User: What surface of the putative 3-methyladenine DNA glycosylase from Francisella tularensis subsp. tularensis does this 65-residue minibinder cover?

Target: MNNLEAILRLKTIDAAKKLLGHFLVSKYNNKILIGKIVETEAYLYNDPACHSYSNRTKRNSMMYAQAGTSYVYFTYGMHYCFNVVTADVGIGEAILIRALEPIAGIEQMQLNRSKTKLIDLCSGPAKLTQALNINLKDNGINLLDKDSSILLRYNNDLINEIDIVQTQRIGISKAKDMPYRFYIKDNIFVSKK

Starting binder: MTKKEKKAVQNIGRNAYKSGYKEIEKRAEKEGLSDELTEELKYELELSASEFFLKYGVSPLSSDD

Backbone model:
Amino acid sequence: MNNLEAILRLKTIDAAKKLLGHFLVSKYNNKILIGKIVETEAYLYNDPACHSYSNRTKRNSMMYAQAGTSYVYFTYGMHYCFNVVTADVGIGEAILIRALEPIAGIEQMQLNRSKTKLIDLCSGPAKLTQALNINLKDNGINLLDKDSSILLRYNNDLINEIDIVQTQRIGISKAKDMPYRFYIKDNIFVSKK
Amino acid sequence: MTKKEKKAVQNIGRNAYKSGYKEIEKRAEKEGLSDELTEELKYELELSASEFFLKYGVSPLSSDD
């Protein structure tokens, strides 16, 4: 069991915290695009803000797959949201990746975003999916498989003690007071502080 | 496509999706559609919009963001 698999077997809230500082990797246009995860949100099966709260639908079906499966959906806000499925098969929990610090493949991210400043590339859920060229074709893939087009990569340089802010989620209409958003304290690439 | 053409295609796709989404909500309320059917209709519209953007190599995201 690799270190990422161990993280994703934690309770969803703990996994969302532990993913901070690790990498999201996109293989696109014969380039390797890498961002460090700096902001996440947890969505639990008993949470009114979670897509799986009421029932399983065709849209949310990947939420019920094994931990480490991607769940990508298109939103009314005219962008894709990228989630990492957690919990046991059939439960329906996930971690939304909200922001990344750009690490590698920056020129390609700049082209994808039509932006030049690093802060404009991945500092929000819409921005990061555009920067990494994530769309519905990337729904339901194994993020723990090194051959996947999108994958999680463990950061071996991560120090043991990062300061995490725990606060309320953004852009939801229900369960707004649940503190299920997590980000690296004082990191400039976080979407909203 | 030229930059101008890509922008036009992006706007067409964005406006078609927004209009369809609003129509689904309006009709769902007026006709009393079940929540399950309303969700299915929105999902099908989202799949169609995503296929449109992918086919023409344009992003649904406005350059203002």
């Amino acid at each position: 069991m690799n270190n990422l698999e161990a993280i994703l077997r934690l309770k969803t809230i703990d996994a969302a915290k532990k993913l901070l500082g690790h990498f999201l990797v996109s293989k696109y246009n014969n380039k390797i695009l890498i961002g460090k995860i700096v902001e996440t949100e947890a969505y639990l099966y008993n949470d009114p803000a979670c897509h799986s709260y009421s029932n399983r639908t065709k849209r949310n079906s990947m939420m019920y797959a094994q931990a480490g499966t991607s769940y990508v959906y298109f939103t009314y806000g005219m962008h894709y949201c990228f989630n990492v499925v957690t919990a046991d098969v059939g439960i329906g929990e996930a971690i939304l990746i909200r922001a990344l610090e750009p690490i590698a493949g920056i020129e390609q991210m700049q082209l994808n975003r039509s932006k030049t400043k690093l802060i404009d590339l991945c500092s929000g859920p819409a921005k990061l999916t555009q920067a990494l060229n994530i769309n519905l074709k990337d729904n339901g893939i194994n993020l723990l498989d090194k051959d996947s087009s999108i994958l999680l990569r463990y950061n071996n340089d991560l120090i043991n003690e990062i300061d995490i802010v725990q606060t309320q989620r953004i852009g939801i209409s229900k369960a707004k007071d649940m503190p299920y958003r997590f980000y690296i304290k004082d990191n400039i690439f976080v979407s909203k502080k | 496509m030229t930059k101008k053409e890509k922008k036009a295609v992006q706007n067409i796709g964005r406006n078609a999706y927004k209009s369809g989404y609003k129509e689904i909500e309006k009709r769902a309320e007026k006709e009393g559609l079940s929540d399950e059917l309303t969700e299915e209709l929105k999902y099908e519209l989202e799949l169609s919009a995503s296929e449109f953007f992918l086919k023409y190599g344009v992003s649904p995201l406005s350059s203002d963001d």

Advisor: It covers a largely hydrophobic patch formed by the target's Phe74, Tyr76, Met78 and Tyr80, along with a basic loop carrying Lys58 and Arg59. Two binder helices lie over this surface, and a tail loop reaches the target's Lys115, Ala126 and Gln130. All structures and outcomes here are computed predictions, not laboratory measurements.

User: How does a variant with K42F, P60I and D65K fare?

Advisor: The binder's Pro60 rests on target Phe74, Met78 and Tyr80. Its Lys42 only grazes target Arg59, as its Asp65 does target Arg113, Lys115 and Lys127. Predicted affinity falls, and no reliable pose emerges. Losing a proline that shapes the tail may matter, but the three swaps cannot be separated.

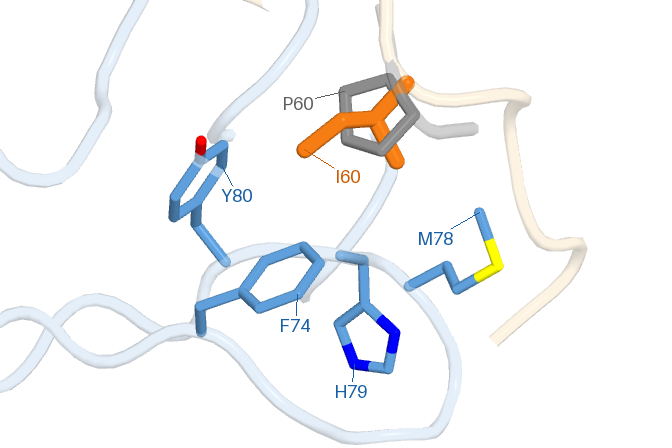
P60I beside target Phe74, Met78 and Tyr80, with the old side chain gray, the new one orange and target residues blue. The close-ups each come from a single predicted structure, whose polar contacts are dashed; the text counts only contacts that most of the models share.

User: What about Y17N with Y21I?

Advisor: In the binder's first helix, Tyr17 lies against target Phe74, Tyr76 and Met78, and Tyr21 against target Tyr76. This variant is predicted to bind far worse. Its placement is too uncertain to read, but removing both rings probably strips much of the cover from the hydrophobic patch.

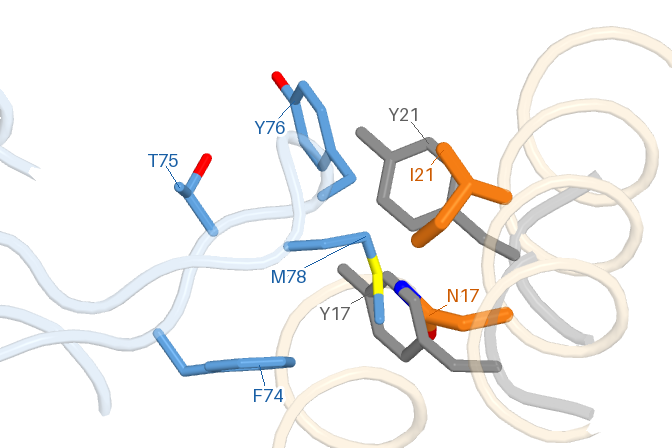
Y17N and Y21I with target Phe74, Tyr76 and Met78.

User: And R14F, Y17F and K42F together?

Advisor: Binder Arg14 leans on target Met78, next to the contacts of binder Tyr17, while binder Lys42 sits at the fringe near target Arg59. The modelled interface deteriorates. With no dependable structure, the loss cannot be assigned to any one swap.

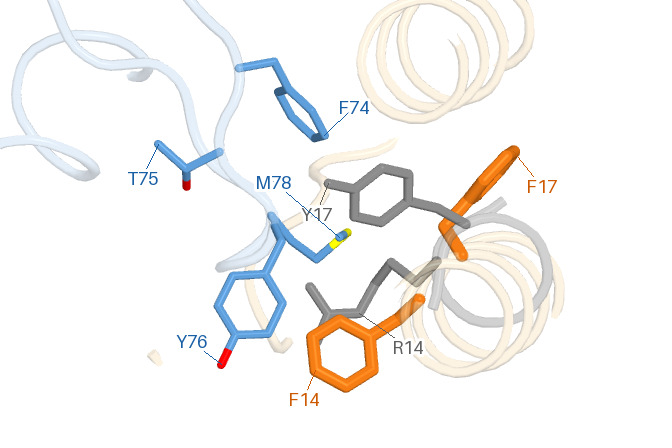
R14F and Y17F near target Phe74, Tyr76 and Met78.

User: What happens with Y43E and L61S?

Advisor: Tyr43, in the binder's second helix, lies along target Lys58 and Arg59, and Leu61 in its tail meets target Ala126 and Gln130. The pair is predicted to be harmful. The new contacts are unresolved, though both swaps trade a large packing surface for a smaller polar group, which could loosen either site.

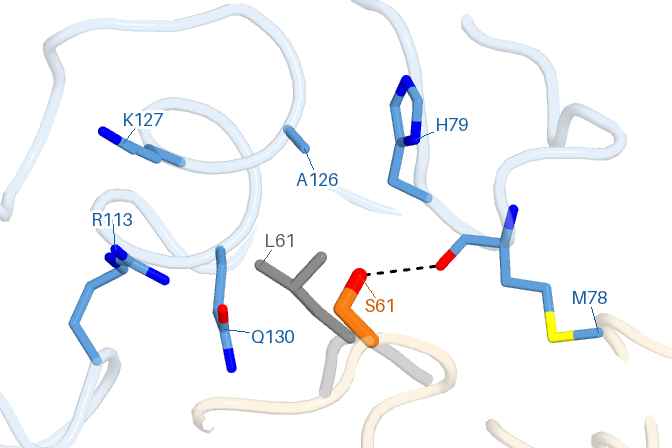
L61S among target Met78, His79, Ala126 and Gln130.

User: What does R14V do alone?

Advisor: It replaces the binder arginine resting on target Met78. The result is expected to be a weaker binder, with no trustworthy pose. Arginine's long carbon stem may reach the methionine where valine cannot, and valine is also less comfortable in a helix.

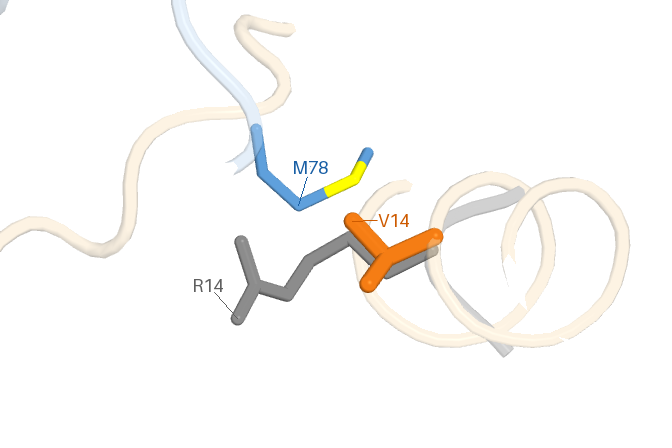
R14V next to target Met78.

User: How about L54I?

Advisor: Leu54, in the binder's second helix, only brushes target Asn135. Predicted affinity rises slightly. Isoleucine now sits against that asparagine, perhaps because branching nearer the backbone puts the same bulk in a more useful place. This variant becomes the working design.

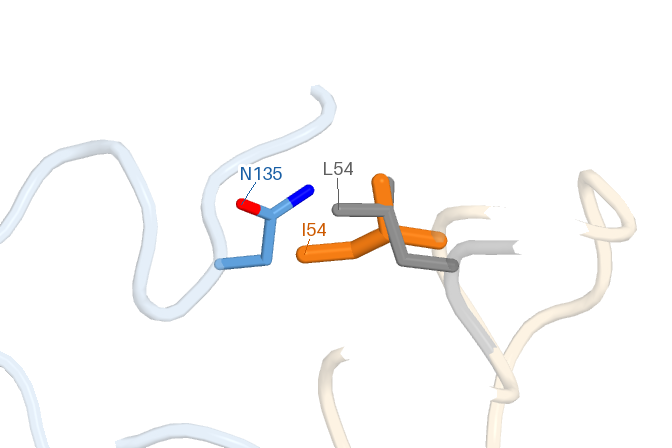
L54I next to target Asn135.

User: What if K42F and Y43E are added to it?

Advisor: Both positions face the target's basic loop, binder Lys42 skimming target Arg59 and binder Tyr43 pressing on target Lys58 and Arg59. The variant is predicted to bind worse and cannot be placed reliably. Glutamate might seem suited to basic neighbours, but its charge may not repay the lost ring. The new phenylalanine could also be responsible.

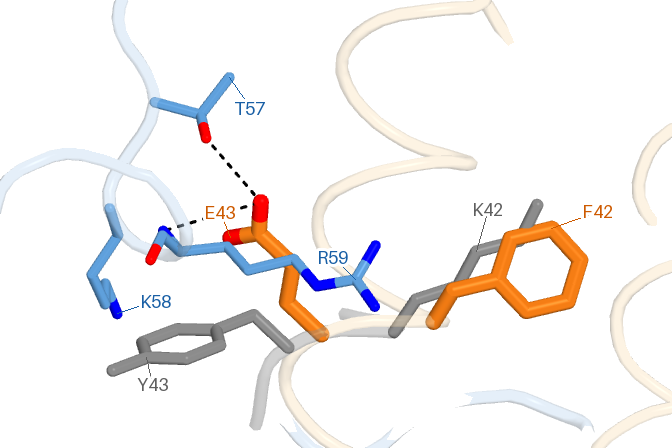
K42F and Y43E by target Thr57, Lys58 and Arg59.

User: And S50V, I54K and S63R?

Advisor: Binder Ser50 hydrogen-bonds to target Tyr80 and nestles against it and Leu136. Binder Ile54 touches target Asn135, and binder Ser63 has a backbone hydrogen bond with target Lys115. Predicted affinity falls, leaving the pose unclear. Valine lacks serine's hydroxyl, and extra positive charge may suit this lysine- and arginine-rich surface poorly, but neither effect is isolated.

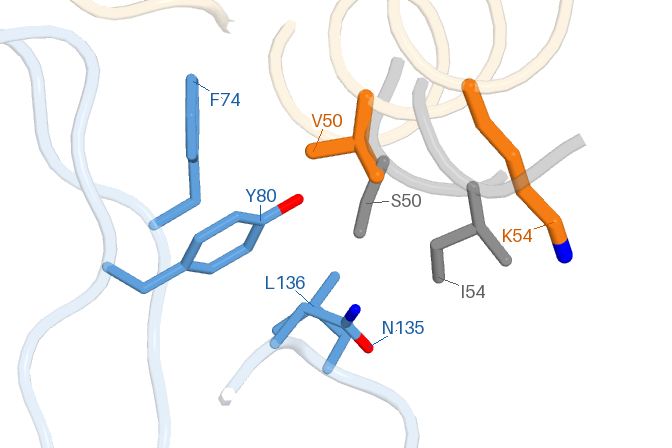
S50V and I54K with target Tyr80, Asn135 and Leu136.

User: What comes of E46Q?

Advisor: Glu46, in the binder's second helix, forms a salt bridge with target Arg59 and touches target Phe74. The swap is predicted to be harmful. Glutamine keeps the ring contact but loses the bridge, and the bridges from binder Glu39 and Glu40 to target Arg59 and Lys58 also vanish. Since the size hardly changes, the charge is probably what counts.

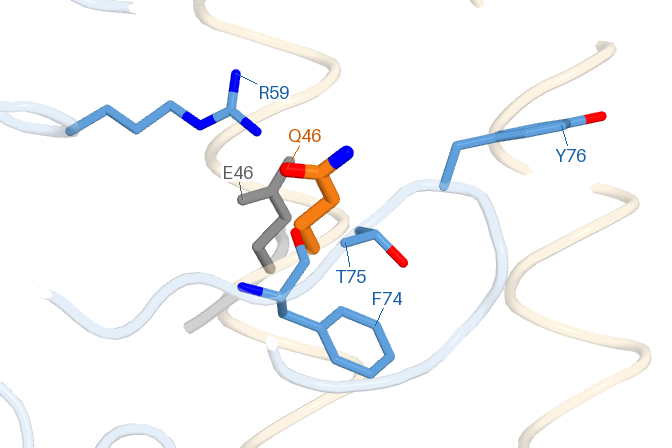
E46Q beside target Arg59 and Phe74.

User: And E39Y?

Advisor: Binder Glu39, earlier in that helix, touches target Thr57 and also pairs with target Arg59. The modelled interface deteriorates. Tyrosine scarcely reaches either, and binder Phe53 comes off target Phe74 and Met78, although some contacts form elsewhere. An acid seems to hold this loop better than a neutral ring does.

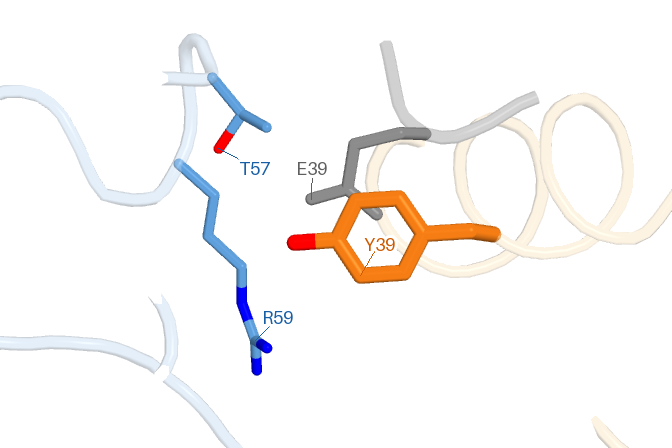
E39Y near target Thr57 and Arg59.

User: How do Y43K, S50R and D65R fare?

Advisor: Binder Tyr43 lies on the target's basic loop, and binder Ser50 fits against target Tyr80 and Leu136. Binder Asp65 has no lasting partner in the working design. This variant is expected to be a far weaker binder. No credible pose results, but lysine could be repelled by the loop, and arginine may overfill the serine's space.

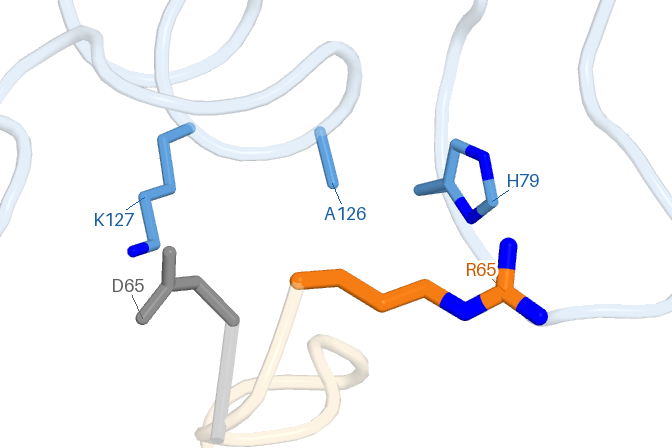
D65R with target His79, Ala126 and Lys127, the old binder laid onto the new pose.

User: What about P60V with L61Q?

Advisor: Binder Pro60 covers target Phe74, Met78 and Tyr80. Binder Leu61 touches target Ala126 and Gln130 and shares a backbone hydrogen bond with target Met78. Predicted affinity falls. Valine keeps proline's partners, while glutamine adds contact with target His79 and hydrogen bonds to target Gln130 and the Ala126 backbone. However, binder Ser59 loses its packing against target Gln130, and binder Ser63 its bond to target Lys115. The new bonds may come at the cost of a less well seated tail.

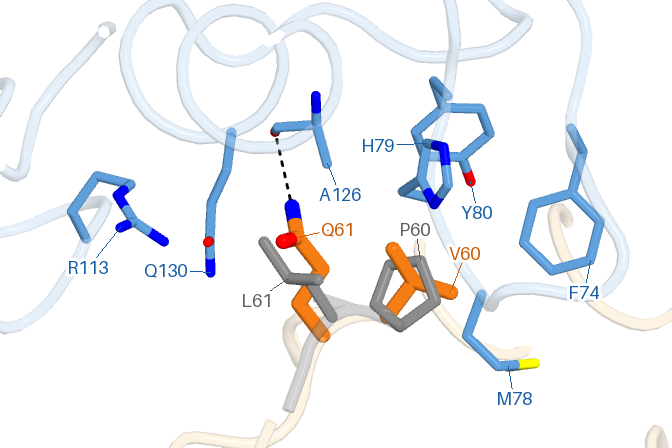
P60V and L61Q among target Phe74, Met78, His79, Ala126 and Gln130.

User: What does F53W do?

Advisor: Phe53, in the binder's second helix, sits on target Phe74 and Met78. With tryptophan, the design is predicted to bind worse. The larger ring keeps both partners, but binder Ser50 stops packing against target Tyr80, and binder Leu61 trades its backbone bond with target Met78 for one with target Gln130. The extra bulk probably displaces its neighbours.

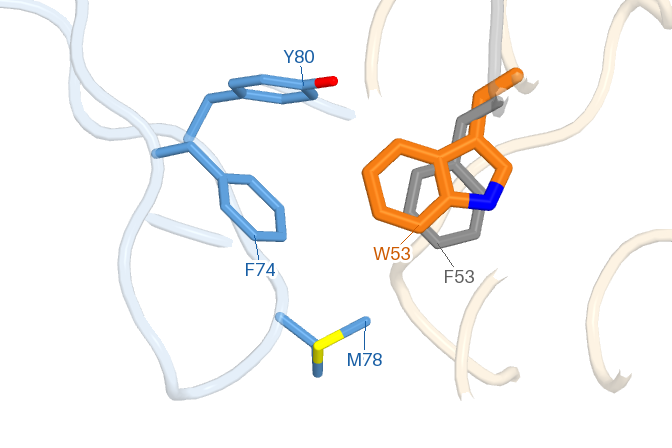
F53W with target Phe74, Met78 and Tyr80.

User: And E39D, L61F and S63D?

Advisor: Binder Glu39 meets target Thr57 and Arg59, binder Leu61 meets target Met78, Ala126 and Gln130, and binder Ser63 bonds to target Lys115. The modelled interface improves, and all three swaps enter the working design. Its Asp39 retains the bridge to target Arg59. Its Phe61 keeps the backbone bond to target Met78 while spreading over target His79, Ala126 and Lys127. Its Asp63 gains a salt bridge with target Arg113 and rests on target Lys115. Broader packing and complementary charge plausibly both help, though their shares are unknown.

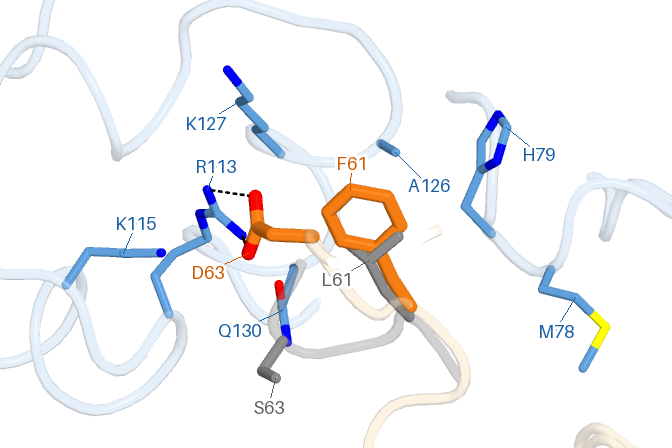
L61F and S63D among target His79, Arg113, Lys115, Ala126 and Lys127.

User: How about Y43F?

Advisor: This removes only the hydroxyl from the binder ring lying on target Lys58 and Arg59. Predicted affinity falls. Phenylalanine keeps both partners and contacts appear elsewhere, so the contacts do not explain the result.

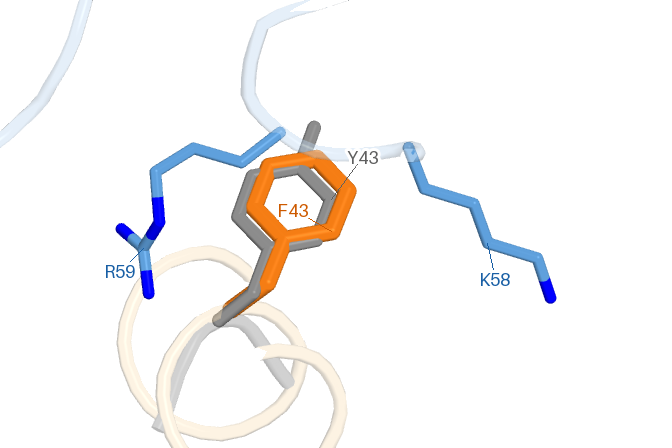
Y43F beside target Lys58 and Arg59.

User: What about Y17F with S19K?

Advisor: Binder Tyr17 covers target Phe74, Tyr76 and Met78, whereas Ser19, on the same binder helix, makes no consistent target contact. The variant is predicted to bind better and becomes the working design. Its Phe17 keeps the same partners, and its Lys19 still has none. Binder Lys18 now reaches target Tyr76, and binder Ala49 reaches target Phe74. A less polar ring may suit the patch, or lysine may steady the helix. Y17F also appeared in the unfavorable variant with R14F and K42F, so its own effect remains uncertain.

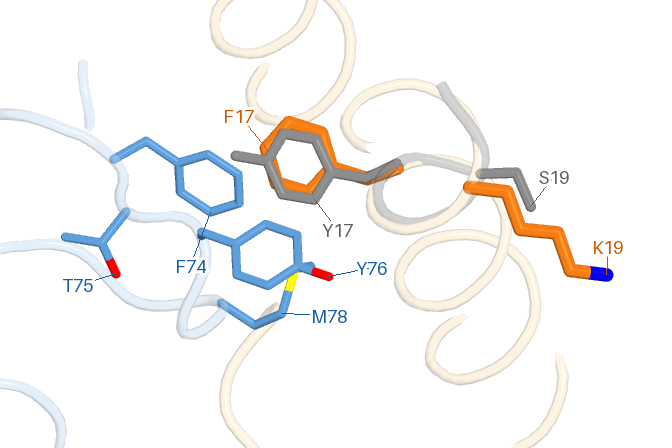
Y17F and S19K with target Phe74, Tyr76 and Met78.

User: Which design comes out best overall?

Advisor: The one carrying Y17F, S19K, E39D, L54I, L61F and S63D. It is predicted to bind far better than the start, although confidence in its modelled interface is only moderate.

Final binder: MTKKEKKAVQNIGRNAFKKGYKEIEKRAEKEGLSDELTDELKYELELSASEFFIKYGVSPFSDDD

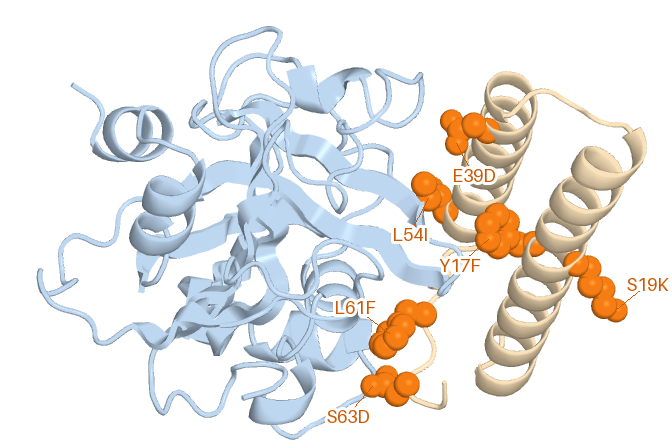
The whole final complex, with the target pale blue, the binder pale orange and side chains that differ from the start as orange spheres.

User: What does this target want from a binder?

Advisor: The predictions favor covering the target's Phe74, Tyr76, Met78 and Tyr80 with rings at binder positions 17, 21 and 53, supported by the binder's long Arg14, small polar Ser50 and Pro60. Facing target Arg59, they favor acids at binder positions 39 and 46, with tyrosine at 43. Isoleucine is slightly preferred to leucine at binder position 54. In the tail, they favor phenylalanine at 61 and an aspartate at 63 that can pair with target Arg113.

They disfavor neutralizing the acids at binder positions 39 and 46, valine at 14, phenylalanine at 43 and tryptophan at 53. Removing the first helix's rings or adding positive charge at the interface also looks costly, though those lessons, like the preferences at position 50 and in the tail, rest on combined swaps.